The binder covers a largely hydrophobic, helical surface of the fluoride-specific ion channel FluC from Planctomycetota. Leucines and small residues line most of this surface, with a histidine and an arginine toward one end. The starting design is an 85-residue minibinder that lays the first two of its three helices along it. All structures and outcomes described here come from computational prediction of the interface, and none has been measured.

Target sequence: MNSMNVMNSGLHWLLLACAGAVGTLLRAGCNHLSVRYLGSGFPWATLGVNVLGSFAFGAIIGLSRSRDAMPIAVEKILLVGLLGGFTTFSSFAFQSFEMLENGRPLTGIAYILGTNIATLLAIWGGLRLFGG

Starting binder sequence: MDLIKLIKEVIKALKEIKKIAISGTNNKEDRKQAKIVLQLEIKILKIILKIIEKVDKKTKVDTKNKTIKKKKKKIKEIKKEILFW

The predicted pose of the binder on its target:
Amino acid sequence: MNSMNVMNSGLHWLLLACAGAVGTLLRAGCNHLSVRYLGSGFPWATLGVNVLGSFAFGAIIGLSRSRDAMPIAVEKILLVGLLGGFTTFSSFAFQSFEMLENGRPLTGIAYILGTNIATLLAIWGGLRLFGG
Amino acid sequence: MDLIKLIKEVIKALKEIKKIAISGTNNKEDRKQAKIVLQLEIKILKIILKIIEKVDKKTKVDTKNKTIKKKKKKIKEIKKEILFW
């Protein structure tokens, strides 16, 4: 009993860490593409990953609740690992602070309010579209 | 190490982790779950890798063409000056 539980627990820890690494690399890729296409004047990548991540979070919860579609362990790996690494609050907070302190207070306020409203609507939308 | 090379190395590592996890896991349900999760993770990285590589290839071509165009413009201006003297 205990040795099988330890092996199962170890596997789930490994999968969680792998998912976190993948999420982080996906965010890094989004940032690379955003700088290339949209420039570095506004944090479009951070906005995008946080909104898309919030939508995906709501969608995964909606699918899990309405269909019993995945085990709790897989749900946690995706929500905490993958989407946890894909989204970032620390980058959002620093970018907001930088805008407020460096001559762009209206842009900073718009970014703070816009991110919060968009992510809340995104998670709600994902839950509604994929929930029962 | 650049981003493309790092993503490629992580894909290789995930493929090896998948082999080890599948062969080393005796519970059938845990083995199925690990396979699905790791296959999804590899697919996600492959997709973003292809997009980044396509974009970076276009950027290198555009930069090279801009440089050539600037050199041609400079040569044309020099030829005009020579003709006036």
């Amino acid at each position: 009993m205990n040795s099988m539980n330890v092996m199962n627990s170890g596997l789930h820890w490994l999968l969680l860490a792998c998912a976190g690494a993948v999420g982080t690399l996906l965010r890094a890729g989004c940032n690379h593409l955003s700088v290339r296409y949209l420039g570095s004047g506004f944090p479009w990548a951070t906005l995008g990953v946080n909104v898309l991540g919030s939508f995906a979070f709501g969608a995964i919860i909606g699918l899990s609740r309405s269909r019993d579609a995945m085990p709790i362990a897989v749900e946690k790996i995706l929500l905490v690992g993958l989407l946890g690494g894909f989204t970032t609050f620390s980058s959002f907070a620093f970018q907001s602070f930088e805008m407020l302190e460096n001559g762009r207070p209206l842009t900073g306020i718009a970014y703070i309010l816009g991110t919060n409203i968009a992510t809340l609507l995104a998670i709600w939308g994902g839950l509604r579209l994929f929930g029962g | 190490m650049d981003l493309i090379k790092l993503i490629k190395e992580v894909i290789k590592a995930l493929k090896e982790i998948k082999k080890i996890a599948i062969s080393g896991t005796n519970n059938k349900e845990d083995r199925k779950q690990a396979k699905i999760v790791l296959q999804l993770e590899i697919k996600i990285l492959k997709i973003i890798l292809k997009i980044i590589e396509k974009v970076d290839k276009k950027t290198k071509v555009d930069t090279k063409n801009k440089t050539i165009k600037k050199k041609k413009k400079k040569i044309k201006e020099i030829k005009k000056e020579i003709l006036f003297w």

Each round alters the reference, the best design so far, and is compared with it. The first puts tryptophan in place of Gln33, which lies in helix 2 against the target's Pro71 and Val74, and asparagine in place of Ile75, a helix 3 residue with no stable target contact. Predicted affinity rises sharply, and both changes are carried forward. Trp33 keeps the glutamine's partners and adds target Met70, while Asn75 stays off the interface. A broad indole ring on this nonpolar patch is the likelier cause, although neither change is tested alone.

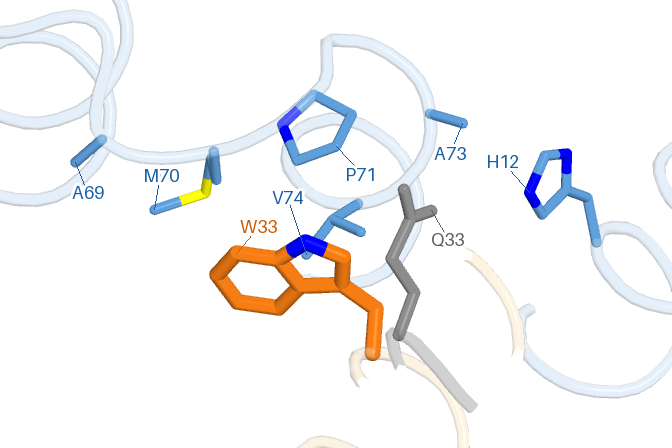
Tryptophan (orange) in place of binder Gln33 (gray), with target residues including Met70, Pro71 and Val74 in blue. These views use one predicted model apiece and draw its polar contacts as dashes; the text goes by what most predictions agree on, which may be fewer bonds.

The second round tries arginine in place of Ile48, which rests on the target's Leu26 and Gly29. The modelled interaction gets much weaker, and the change is dropped. The variant cannot be placed reliably on the target. Glycine leaves a shallow hollow on a helix, which probably suits a compact hydrocarbon far better than a long, charged side chain.

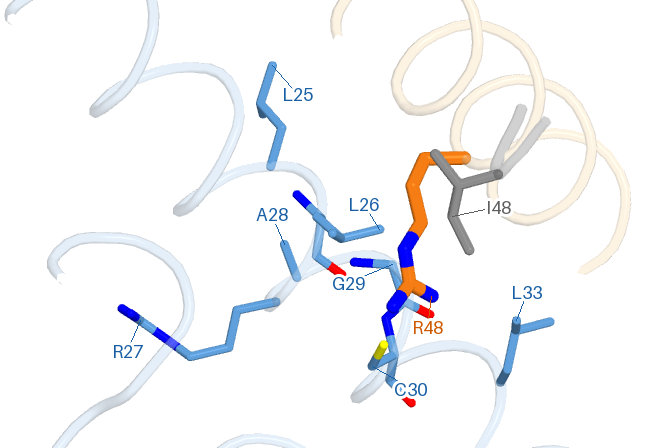
Arginine in place of binder Ile48, overlaid on the reference pose near target Leu26, Gly29 and Leu33.

Next comes lysine in place of Ala34, whose methyl group sits against target Leu11 and Leu15. Predicted affinity is far lower, so alanine stays. Lys34 touches only Leu15, and binder Glu41 loses both its contact with target Cys18 and its hydrogen bond to the backbone of target Ala19. The lysine may be too large and polar for a spot where the helices approach closely.

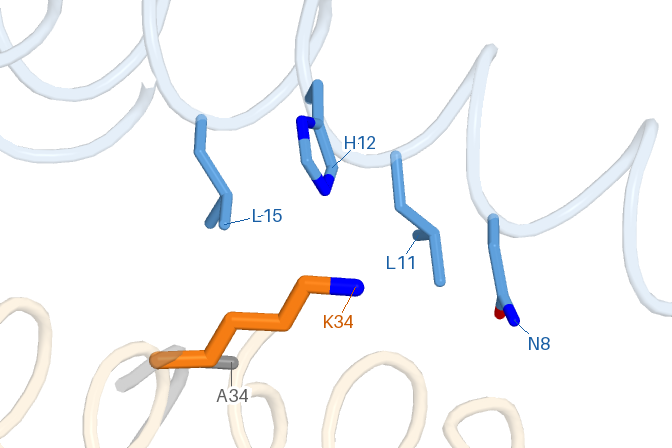
Lysine in place of binder Ala34, beside target Leu11, His12 and Leu15.

Round four combines leucine in place of Val10, a helix 1 neighbor of target Leu25, with asparagine in place of Asp56, which hydrogen-bonds to target His32 and forms a salt bridge with target Arg36. Predicted affinity falls steeply, and neither change is kept. No dependable binding mode emerges. Asparagine lacks the charge for the salt bridge and leucine could crowd the packing, but these effects cannot be separated.

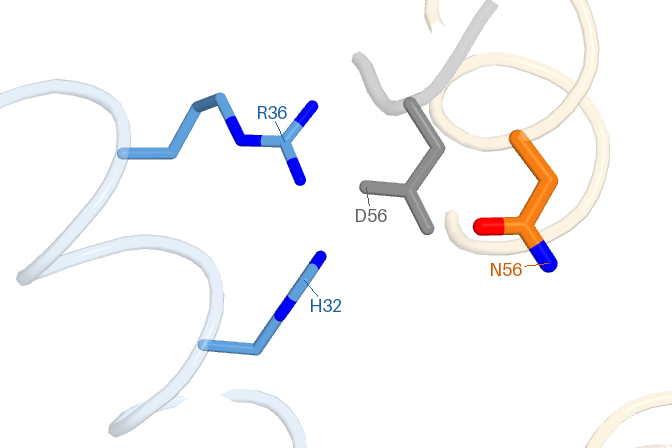
Asparagine in place of binder Asp56, with target His32 and Arg36.

The fifth round places tryptophan at that same partner of His32 and Arg36, binder Asp56, and puts aspartate in place of Leu38, which contacts target Leu15 and Cys18. The modelled interaction becomes far weaker, and the reference stands. The binder's position is again uncertain. Burying a carboxylate among nonpolar residues could be responsible, as could trading a salt bridge for a bulky ring.

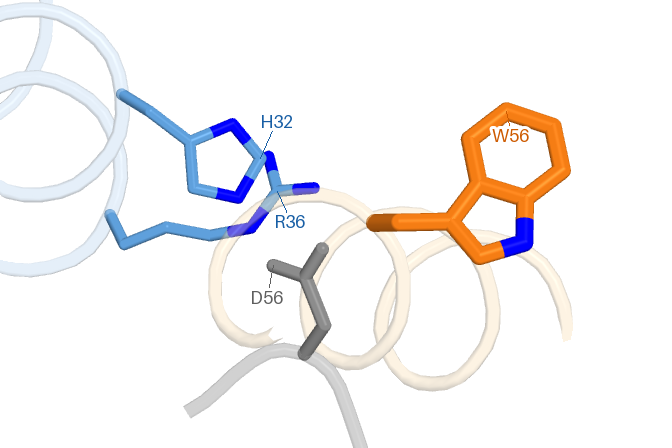
Tryptophan in place of binder Asp56, superimposed on the reference pose beside target His32 and Arg36.

Valine in place of Ile52 follows, shortening a side chain that lies across the target's Gly29, His32 and Leu33. Predicted affinity is lower, and isoleucine is retained. Val52 reaches only His32, and target Arg36 switches its salt bridge from binder Asp56 to Asp62. Isoleucine's extra carbon seems to help fill the space over the glycine.

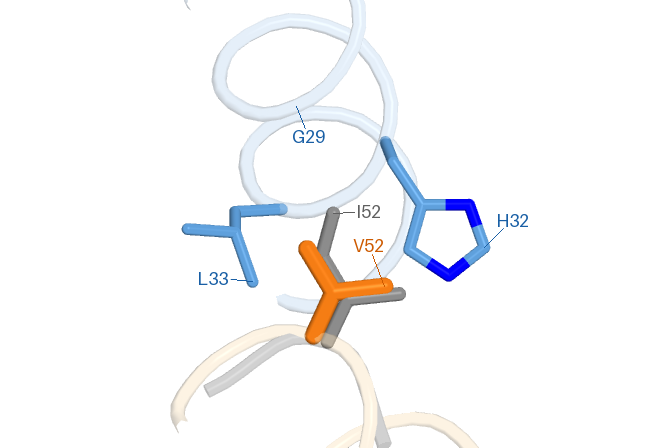
Valine in place of binder Ile52, facing target Gly29, His32 and Leu33.

Round seven puts glutamate in place of Ile51, which leans on target Leu33. The modelled interaction gets stronger, and this variant becomes the reference. Glu51 still touches Leu33, binder Ile48 now does too, and the backbone of binder Trp85 gains a hydrogen bond to target Arg27. Glutamate may pack with its methylene groups while leaving its charge exposed, though its own contacts do not explain the gain.

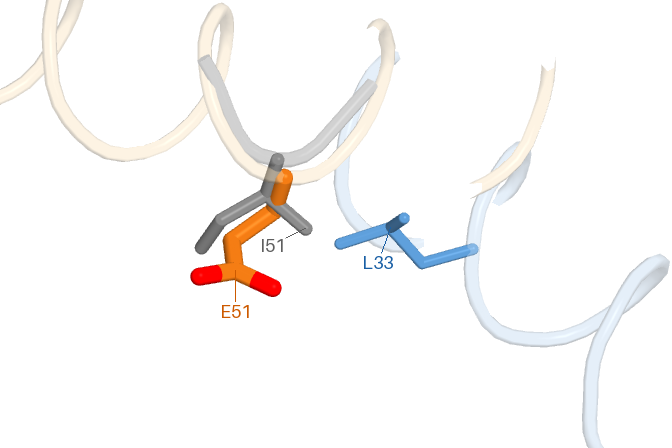
Glutamate in place of binder Ile51, next to target Leu33.

In helix 3, the eighth round tests alanine in place of Glu81. In the current reference this glutamate lies against target Asn31, His32 and Val35, with hydrogen bonds from its backbone to Asn31 and to the backbone of His32. Predicted affinity is essentially unchanged, and the reference is kept. Ala81 has no persistent partner, while binder Thr59 picks up target Arg36. The glutamate's contacts apparently contribute little.

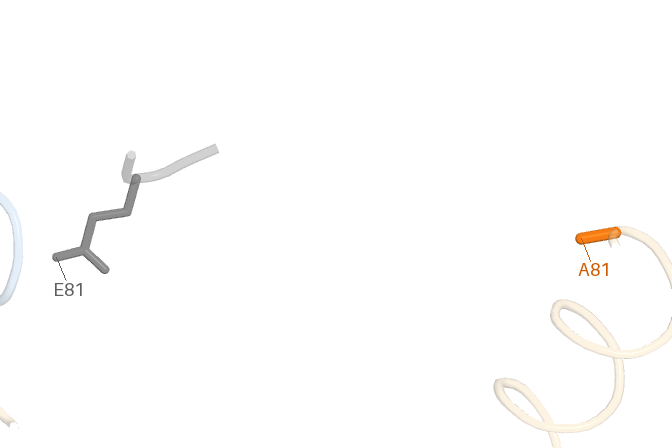
Alanine in place of binder Glu81, with the earlier binder overlaid on the new pose and no target residue near enough to draw.

The ninth round pairs glutamine in place of the binder's Leu14, which touches target Cys18 and Val22, with alanine in place of Val55, which touches target Leu33, Arg36 and Tyr37. Predicted affinity falls, and both changes are discarded. Gln14 keeps only Cys18 and Ala55 only Tyr37. Binder Ile48 also loses target Leu33, although binder Leu45 gains target Leu25 and binder Thr59 hydrogen-bonds to Arg36. Each change thins the hydrophobic packing, so either could account for the loss.

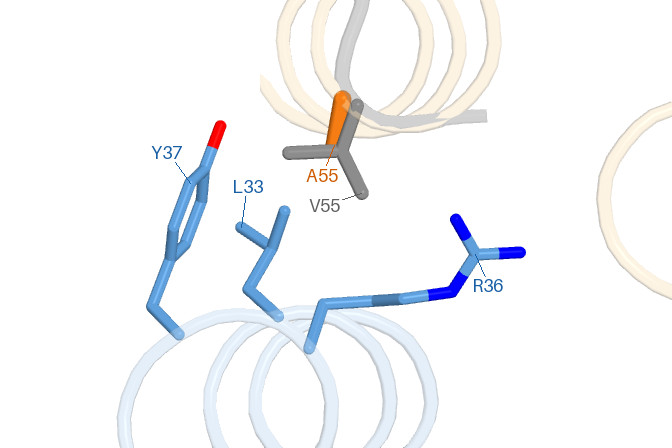
Alanine in place of binder Val55, with target Leu33, Arg36 and Tyr37.

Round ten introduces tyrosine in place of Glu29, a helix 2 residue without a regular target contact. The modelled interaction gets weaker, so glutamate remains. Tyr29 does reach target Met4 and Pro71, and the contacts therefore leave the result unexplained. A wider footprint need not mean higher predicted affinity.

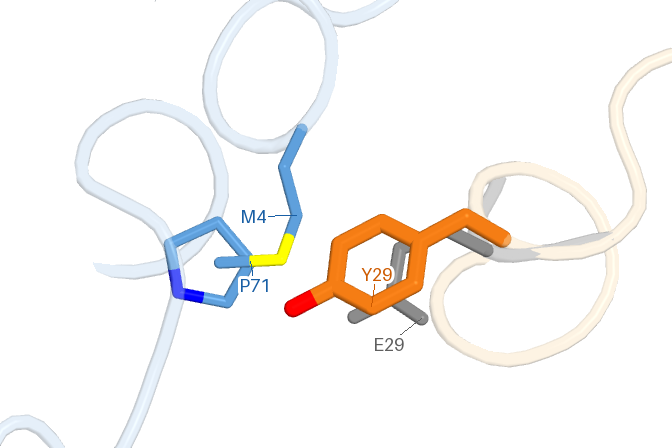
Tyrosine in place of binder Glu29, near target Met4 and Pro71.

The next round sets phenylalanine in place of Leu38, over target Leu15 and Cys18, and aspartate in place of Ile52, over target His32 and Leu33. Predicted affinity is much lower, and the pair is set aside. Phe38 keeps the leucine's partners. Asp52 forms a hydrogen bond to His32 and a salt bridge with target Arg36, but binder Asp56 loses its own bond to His32, and Leu33 loses contact with binder positions 52 and 55. The new polar links may be poor compensation for lost packing, though the phenylalanine could share the blame.

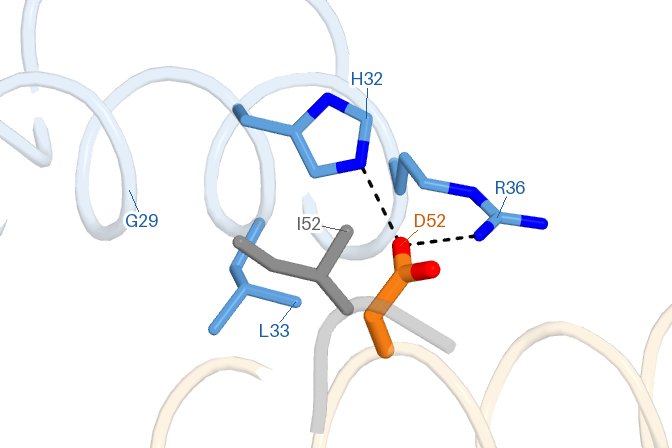
Aspartate in place of binder Ile52, among target Gly29, His32, Leu33 and Arg36.

In round twelve, methionine in place of Leu38 is the only change, again at the contact with target Leu15 and Cys18. Predicted affinity holds about level, and leucine stays. Met38 meets the same residues, with a few shifts elsewhere, including a backbone hydrogen bond from binder Phe84 to target Ser91. The site appears to accept a flexible nonpolar side chain of similar size.

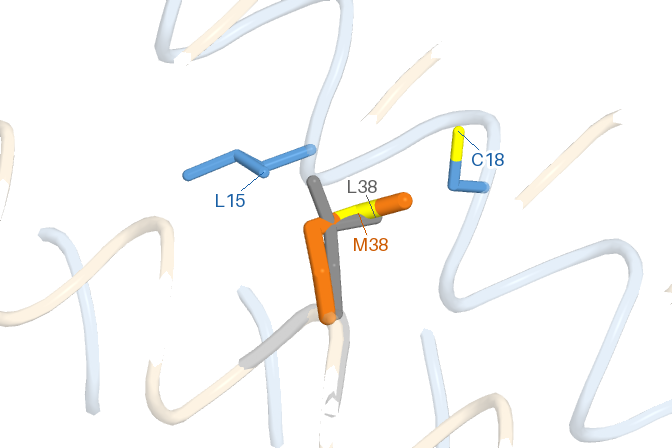
Methionine in place of binder Leu38, against target Leu15 and Cys18.

Glutamine in place of Glu81 then revisits the binder residue beside target Asn31, His32 and Val35. The modelled interaction is about as strong as before, and the change is not adopted. Gln81 makes no lasting contact, while binder Trp85 settles against target Arg27. As with alanine, losing the glutamate's contacts seems to cost little.

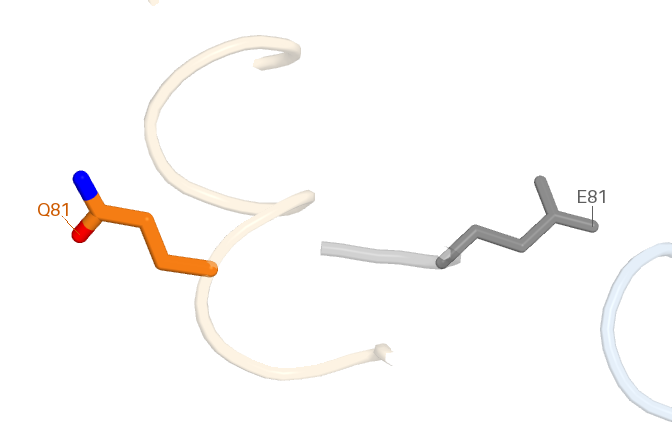
Glutamine in place of binder Glu81, with the earlier binder superimposed on the new pose and no target residue within drawing range.

Round fourteen puts leucine in place of Glu41, which touches target Ala19 and Val22 and hydrogen-bonds to the Ala19 backbone. Predicted affinity rises, and Leu41 joins the reference. The leucine covers target Cys18, Ala19 and Val22. Nearby, binder Ile44 gains target Val22 and Leu82, and binder Leu45 gains target Leu25, while binder Ala34 loses target Leu15. The hydrogen bond probably does not repay the cost of burying a carboxyl group in so nonpolar a site.

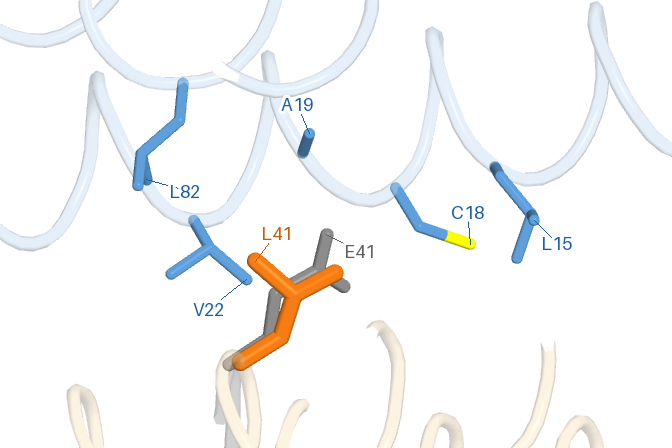
Leucine in place of binder Glu41, with target Cys18, Ala19, Val22 and Leu82.

The fifteenth round tries valine in place of Leu83, a helix 3 residue that does not consistently meet the target. Predicted affinity is about the same, leaving the reference as it is. Val83 likewise stays off the interface, which would explain the tolerance. The salt bridge between binder Asp56 and target Arg36 disappears here, suggesting that it is not essential by itself.

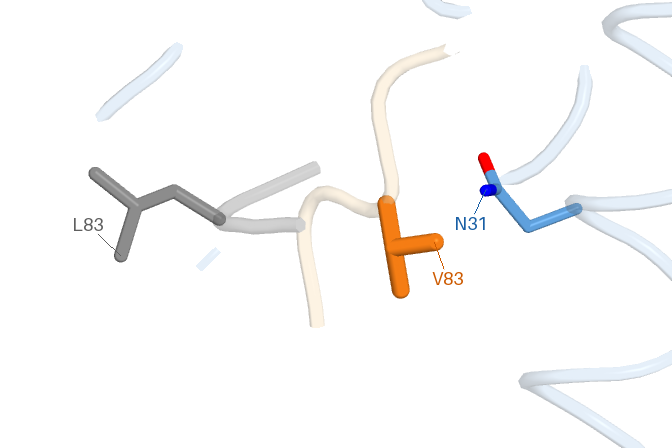
Valine in place of binder Leu83, with the earlier binder overlaid on the new pose near target Asn31.

Round sixteen puts histidine in place of Ile52, which spans target Gly29, His32 and Leu33. The modelled interaction gets much weaker, and isoleucine is kept. His52 touches the same residues and adds a hydrogen bond to the Gly29 backbone. However, the binder loses the contacts of Leu3 with target Ala28 and Glu51 with target Leu33, along with the hydrogen bond from Asp56 to target His32. A flat, polar ring probably fits this spot poorly and unsettles its neighbors.

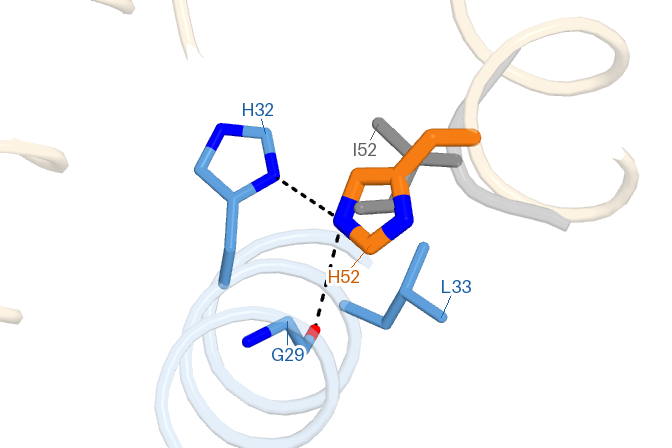
Histidine in place of binder Ile52, opposite target Gly29, His32 and Leu33.

The best design overall is the one from round fourteen, carrying Trp33, Leu41, Glu51 and Asn75. Its predicted affinity is far higher than that of the starting design, and its interface is modelled with confidence.

Final binder sequence: MDLIKLIKEVIKALKEIKKIAISGTNNKEDRKWAKIVLQLLIKILKIILKEIEKVDKKTKVDTKNKTIKKKKKKNKEIKKEILFW

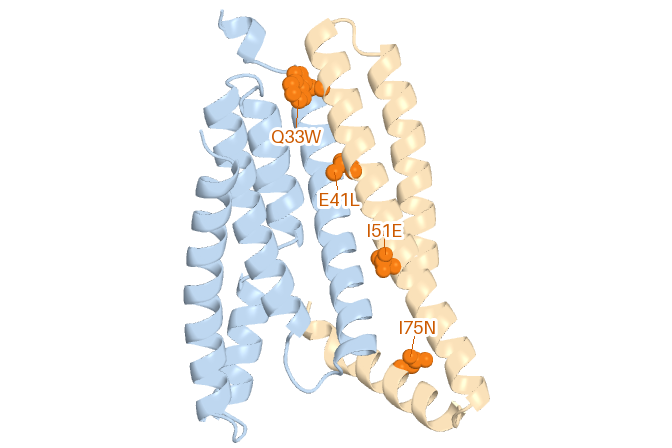
The final complex, with the target in pale blue, the binder in pale orange and the side chains that differ from the start as orange spheres.

Against this target, the predictions favor a continuous nonpolar stripe along binder helix 2, flanked by the aliphatic residues of helix 1. The stripe starts with a large aromatic residue at position 33, over target Met70, Pro71 and Val74, although that evidence comes from a paired change. It continues with a small side chain at 34, leucine or methionine at 38, leucine at 41, and isoleucines at 48 and 52 around target Gly29. Binder Val10, Leu14, Val55 and Asp56 are reasonable to keep, but each is altered only alongside another residue. Glutamate is favored at 51, and positions 81 and 83 tolerate the substitutions tried. The predictions disfavor long, charged side chains at 34 and 48, a carboxylate at 41, a smaller or polar residue at 52, and tyrosine at 29. Within the stripe, they favor well-fitted hydrophobic packing over an added hydrogen bond.